# Side-chain swaps in a minibinder against a bacterial calcium-binding protein

The target was a bacterial calcium-binding protein: MGQPREESDREHRIADEVIVDAYDSIERAMSWYYYLEAKLRFPFAASCIVRRQSSPLKVGERIEVVGLASEDECMSEVLVVVTRSETNLAVPLGQLKCDSGDEQTCRAVEDWHYWLARGYAF

The starting minibinder was: MRVYWNFDKVVESEEQLEMYMYMTIMRFRAYARENGIPFKRKKVRVRAIPIGDGEEFLVIVTYRGIEFEARLRRSRGFRR

Predicted structure:
Amino acid sequence: MGQPREESDREHRIADEVIVDAYDSIERAMSWYYYLEAKLRFPFAASCIVRRQSSPLKVGERIEVVGLASEDECMSEVLVVVTRSETNLAVPLGQLKCDSGDEQTCRAVEDWHYWLARGYAF
Amino acid sequence: MRVYWNFDKVVESEEQLEMYMYMTIMRFRAYARENGIPFKRKKVRVRAIPIGDGEEFLVIVTYRGIEFEARLRRSRGFRR
């Protein structure tokens, strides 16, 4: 459901809270990193919504997100650390749907999905 | 006022050093938000200084009387 008002609010939030005053691709990548670090409450439940060759997650698989990957690992896209069968691995945040009860957490994940869906680059 | 950011990284090249300088600016932006300090990117300055006989770099972000600092270890194979 793509309500114009909700998309406008998300666009303003990203412009004003995330990428504001970020001059280049490195600064935009880190703007997202620190925004997500501040907004995401770990751990949170998530589920895989898309298959990626670089990730072993299957669509529908439920996992727990326990943190962001390092800044270095997030220079091209945001990666998160998930626990799967007692093993930690880094997967793209874009692969996951937020299943948390925390509204702030899920809104931030959705902000990232919106950024990816629009084809914006760092 | 000096603020230290514990950022445990080894720098392999001048290009990577520059990347870490920009990263430190954005970490400072996060610090500023946590402390209610208005951030204006155009007034932020950053520099990197070799220290410890060149074994480390000190990255210093300067803004409104704040020096936000990170120490980076220099790789033995550091490339210009």

All structures and binding outcomes described here were computational predictions, and none was measured.

## Step 1: Met26Tyr

The first swap put tyrosine in place of Met26, a residue on the binder's helix that lay against the target's Glu27, Met30 and Tyr34. Predicted binding was far weaker, so the starting design remained the running best. The tyrosine formed a hydrogen bond to the backbone of target Asp21 and touched Glu27, Met30 and Ser31, while binder Met19 lost contact with target Ile26. The rigid ring may have disturbed the fit of the helix.

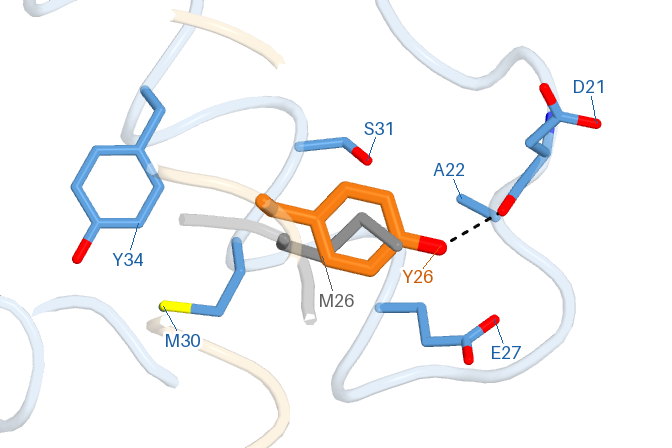
Met26Tyr, with the old side chain in gray, the new one in orange, and target residues including Asp21, Glu27, Met30 and Tyr34 in blue. Each close-up shows one of several predicted models, with close polar atoms joined by dashes; the text follows the consensus of the predictions, so the two can differ.

## Step 2: Ile25Phe

Binder Ile25, a helix residue that only grazed target Glu27, became phenylalanine. Computed binding went down sharply, and the swap was dropped. The ring found no lasting partner. Binder Tyr22 gained hydrogen bonds, but binder Met19 parted from target Ile26 and Met75, and binder Tyr20 lost its hydrogen bond to target Asp72. Added bulk at this peripheral position probably shifted the helix.

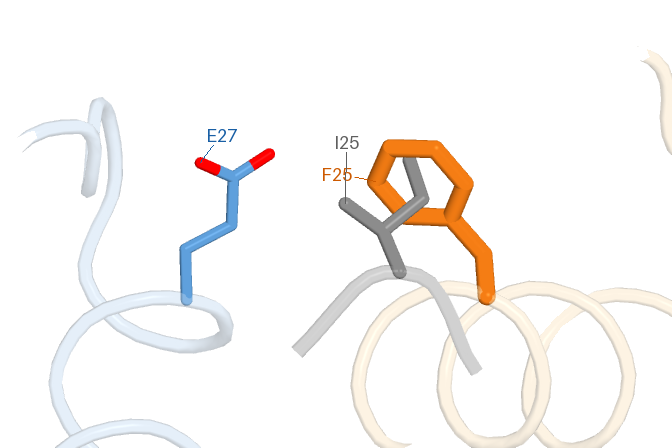
Ile25Phe beside target Glu27.

## Step 3: Phe7Trp

Tryptophan replaced Phe7, a binder loop residue in marginal contact with target Glu71. The swap was predicted to stabilize the complex, and this design became the running best. Trp7 rested against Glu71, and binder Met23 gained contacts with target Asp72 and Met75, although some packing elsewhere was lost. The larger indole ring plausibly spanned a gap that phenylalanine had left open.

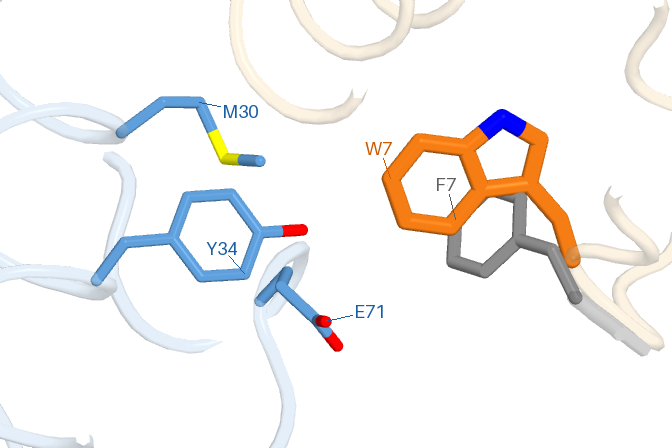
Phe7Trp with target Met30, Tyr34 and Glu71.

## Step 4: Arg41Lys

In another binder loop, Arg41 lay along the target's Asp21, Tyr23 and Glu27, forming a salt bridge with the last. Swapping it for lysine was expected to reduce affinity greatly, so arginine stayed. Lysine preserved the salt bridge but lost the packing, and binder Phe39 separated from target Asp21. Positive charge alone seemed insufficient where arginine's longer reach and flat guanidinium group had also covered the surface.

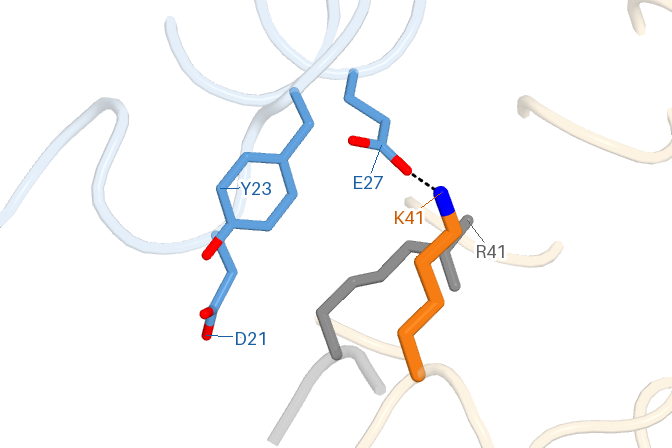
Arg41Lys near target Asp21, Tyr23 and Glu27.

## Step 5: Met26Asn

Binder Met26, which touched target Glu27 and Met30 in the running best, was changed to asparagine. This was predicted to destabilize the complex severely and was not kept. The variant could not be placed reliably on the target, leaving its contacts unknown. A short polar amide was probably a poor substitute for a nonpolar chain next to target Met30.

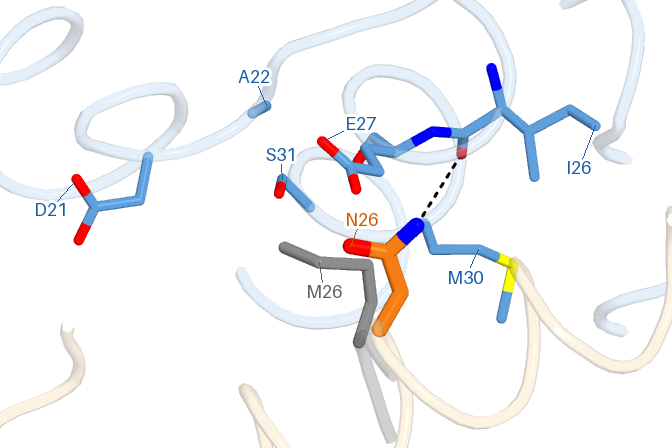
Met26Asn among target residues including Ile26, Glu27, Met30 and Ser31.

## Step 6: Arg29Asp

From the binder's helix, Arg29 made hydrogen bonds to target Ser31 and to the backbone of target Val18 and Val20. With aspartate in its place, computed binding fell steeply, and the running best stood. No trustworthy arrangement of the complex emerged. Aspartate's short carboxylate could not donate hydrogen bonds as arginine did, and the nearby acidic target residues probably repelled it.

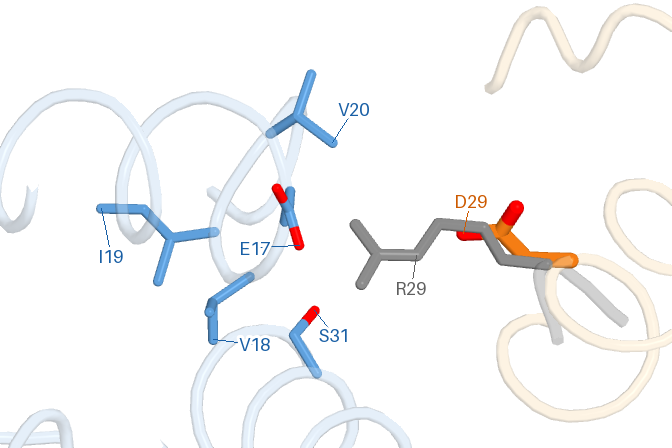
Arg29Asp with target Glu17, Val18, Ile19, Val20 and Ser31.

## Step 7: Met23Val

Valine was tried at Met23 of the binder's helix, which contacted the target's Met30, Glu71, Asp72 and Met75. Predicted binding was stronger, and Val23 joined Trp7 in the running best. Valine reached only Met30 and Glu71, but binder Trp7 gained a hydrogen bond to Glu71 and binder Tyr20 settled against Asp72. Binder Lys42 lost a backbone hydrogen bond to target Tyr23. A less flexible nonpolar side chain may have helped its neighbors seat themselves.

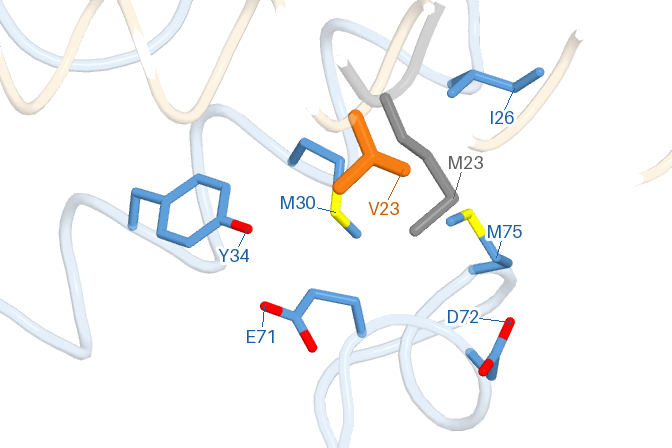
Met23Val amid target residues including Met30, Glu71, Asp72 and Met75.

## Step 8: Val23Phe

The binder's new Val23, touching target Met30 and Glu71, was next swapped for phenylalanine. Computed binding was essentially unchanged, so valine remained. The ring additionally reached target Ile26 and Met75, but binder Met19, Met26 and Ala30 each lost a contact. Gains and losses apparently cancelled, and the tolerance for a ring suggested that small size alone had not explained valine's advantage.

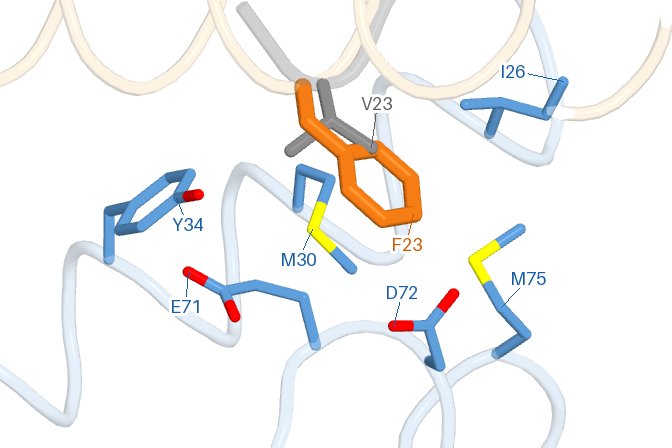
Val23Phe with target residues including Ile26, Met30, Glu71 and Met75.

## Step 9: Arg27Glu

Arg27 of the binder's helix leaned on target Tyr34, and this step reversed its charge with glutamate. The swap was expected to cause a large drop in affinity and was discarded. The binder's placement was too uncertain for contacts to be read. Likely causes were lost packing against the tyrosine ring and repulsion from the target's nearby Glu37 and Glu71.

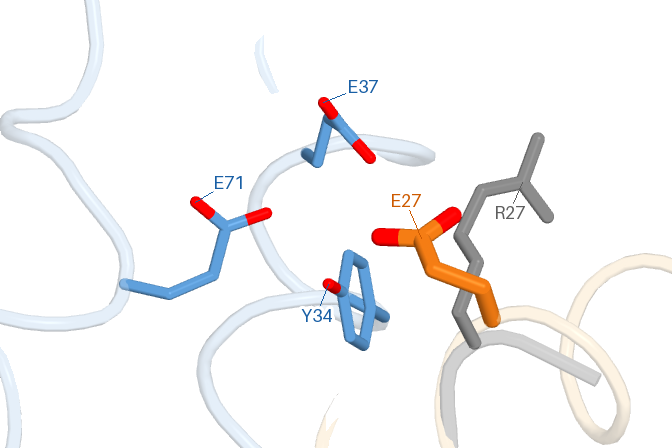
Arg27Glu, with the variant overlaid on the earlier design's pose, near target Tyr34, Glu37 and Glu71.

## Step 10: Met26Tyr

Tyrosine was tried again at binder position 26, now with Trp7 and Val23 present and the methionine touching target Glu27, Met30, Ser31 and Tyr34. Predicted binding was weaker, and methionine was retained. Tyrosine kept all those contacts and added hydrogen bonds to target Glu27 and the Asp21 backbone, so the contacts did not explain the decline. Fitting the ring or burying its hydroxyl may have carried a cost.

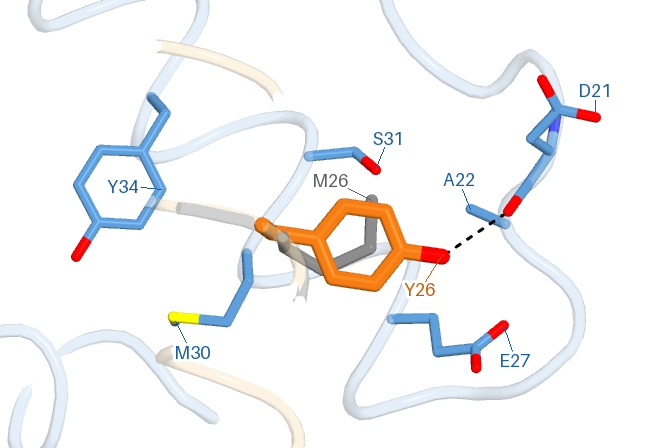
Met26Tyr surrounded by target residues including Asp21, Glu27, Met30, Ser31 and Tyr34.

## Step 11: Arg27His

Histidine took the place of binder Arg27, the residue resting on target Tyr34. Computed binding went down by a wide margin, leaving the running best as it was. No dependable binding geometry was found. Since a mostly neutral residue also fared badly, repulsion was probably not the whole explanation for glutamate, and arginine's length, positive charge or both seemed to matter.

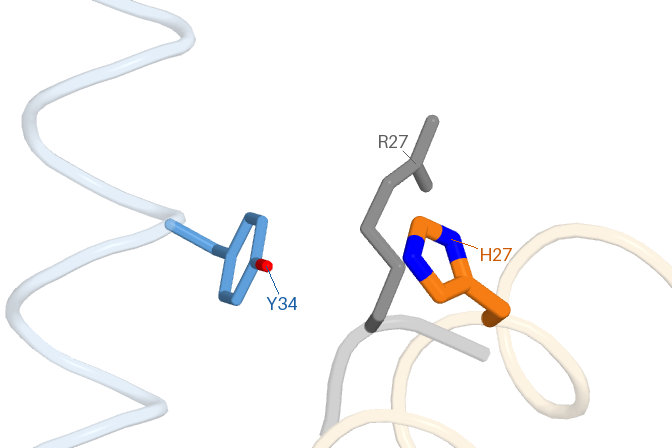
Arg27His next to target Tyr34.

## Step 12: Trp5Tyr

Trp5, on the binder's first strand, only brushed target Tyr34 and Glu71. Replacing it with tyrosine left expected affinity about level, and the swap was not adopted. Tyr5 had no consistent contact with the target. Binder Arg27 gained a salt bridge with target Glu37 while binder Trp7 lost its hydrogen bond to target Glu71, possibly an even trade.

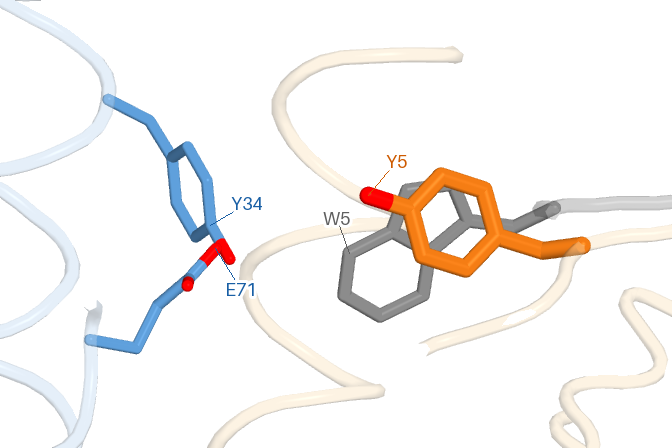
Trp5Tyr with target Tyr34 and Glu71.

## Step 13: Met26Ser

This step put serine at binder Met26, which lay across the target's Glu27, Met30, Ser31 and Tyr34. The complex was predicted to be much less stable, and methionine stayed. Serine touched only Met30 and Tyr34. Together with asparagine and tyrosine, it pointed to a site that suited a long, pliable, nonpolar side chain.

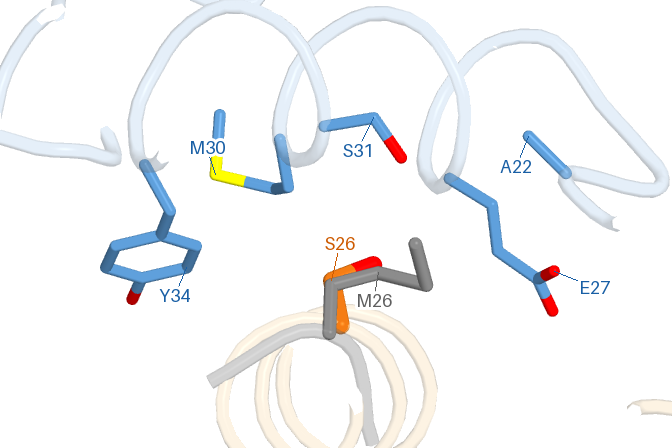
Met26Ser with target Ala22, Glu27, Met30, Ser31 and Tyr34.

## Step 14: Tyr22Lys

Tyr22 on the binder's helix, which sat against target Ile26 and Glu27, became lysine. The swap was expected to enhance affinity and was carried forward with Trp7 and Val23. Lysine held on to both contacts and formed a salt bridge with target Asp24, although binder Arg29 lost its hydrogen bond to target Ser31. The lysine's hydrocarbon stem probably stood in for the ring while its charged tip complemented the acidic surface.

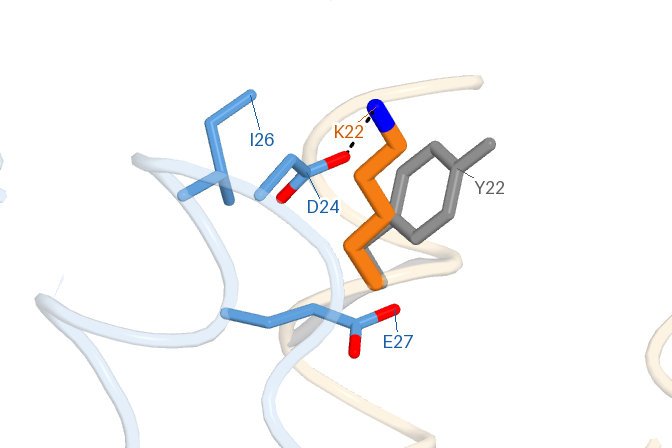
Tyr22Lys beside target Asp24, Ile26 and Glu27.

## Step 15: Val23Ile

Binder Val23, still against target Met30 and Glu71, was lengthened to isoleucine. Predicted binding hardly moved, and valine was kept. Isoleucine retained those partners and also reached target Met75. As with phenylalanine, the position appeared to accommodate extra nonpolar bulk without benefiting from it.

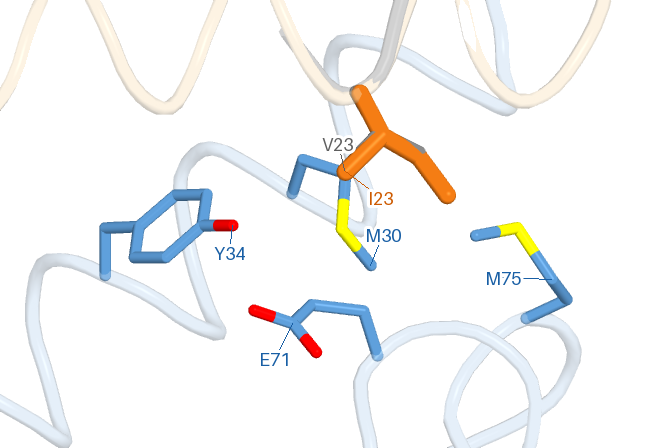
Val23Ile with target Met30, Tyr34, Glu71 and Met75.

## Step 16: Lys42Ile

In the running best, the backbone of binder loop residue Lys42 formed a hydrogen bond with target Tyr23. An isoleucine here was predicted to destabilize the complex greatly and was rejected. Ile42 made no persistent target contact, and hydrogen bonds from binder Trp7 to target Glu71 and from binder Arg29 to the target's Val18 backbone also disappeared. Branching close to the backbone may have reshaped the loop, and losing a positive charge may have contributed.

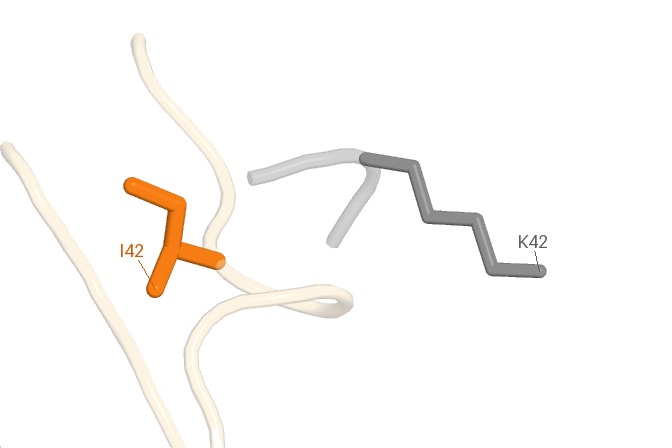
Lys42Ile, with the old binder overlaid on the new pose and no target residue near enough to be drawn.

## Step 17: Arg33Lys

Lysine replaced Arg33 of the binder's helix, which donated a hydrogen bond to the backbone of target Glu17. Computed binding stayed about the same, and the running best kept arginine. Lysine made the same bond, while binder Arg29 gained one to that backbone and lost contact with target Ser31. Unlike binder position 41, this site seemed satisfied by either positively charged donor.

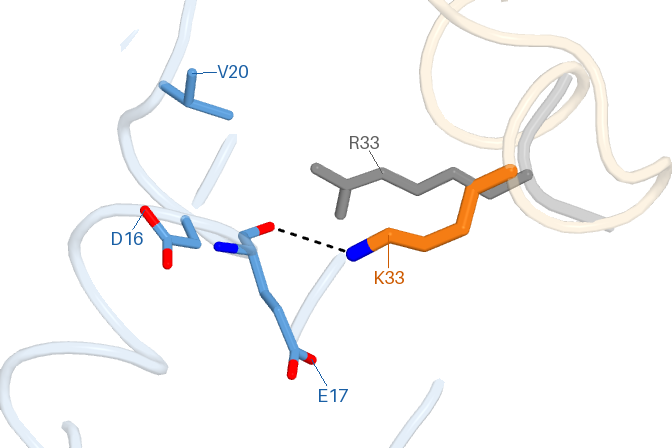
Arg33Lys near target Asp16, Glu17 and Val20.

## Step 18: Glu55Lys

Glu55, on the binder's fourth strand and without any regular target contact, was swapped for lysine. Expected affinity showed no real change, and the swap was left out. Lysine did not engage the target either, suggesting that positive charge added away from the interface did little.

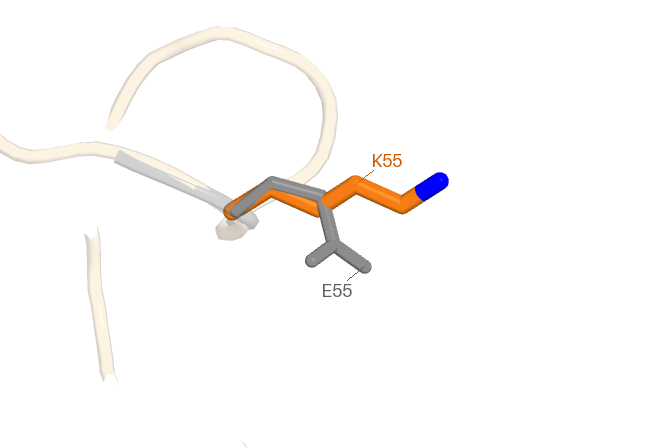
Glu55Lys, with no target residue close enough to be shown.

## The final design and what the predictions favored

The best design overall carried Phe7Trp, Tyr22Lys and Met23Val. Its interface was modelled with confidence, and its predicted binding was far stronger than that of the starting design.

Its sequence was: MRVYWNWDKVVESEEQLEMYMKVTIMRFRAYARENGIPFKRKKVRVRAIPIGDGEEFLVIVTYRGIEFEARLRRSRGFRR

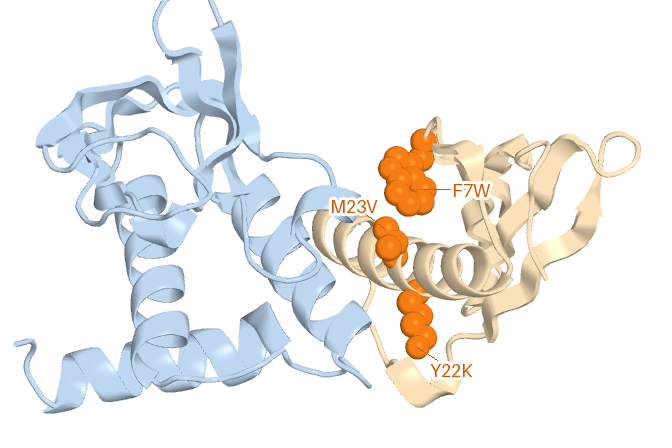
The whole final complex, with the target in pale blue, the binder in pale orange, and the Phe7Trp, Tyr22Lys and Met23Val side chains as orange spheres.

The predictions favored a binder helix that laid nonpolar side chains over the target's Ile26, Met30, Tyr34 and Met75. Binder Met26 outperformed every replacement tried, whereas position 23 preferred valine to methionine and accepted isoleucine or phenylalanine about as well. Binder Met19 and Ala30 completed this face but were never varied. At its edge, binder Trp7 was favored over phenylalanine against target Glu71, and the untested binder Lys9 and Tyr20 engaged target Asp72.

Around that center, the models favored long, positively charged binder residues with specific partners: Lys22 for target Asp24, Arg27 for target Tyr34, Arg29 for the target backbone at Val18 and Val20, and Arg41 for target Asp21, Tyr23 and Glu27. Lysine could replace arginine at binder position 33 but not at 41.

The binder changes they disfavored were short polar residues or tyrosine at 26, acids at 27 or 29, histidine at 27, phenylalanine at 25 and isoleucine at 42. Extra contacts alone were an unreliable guide to stronger predicted binding, so each swap was best judged by its effect on the whole interface.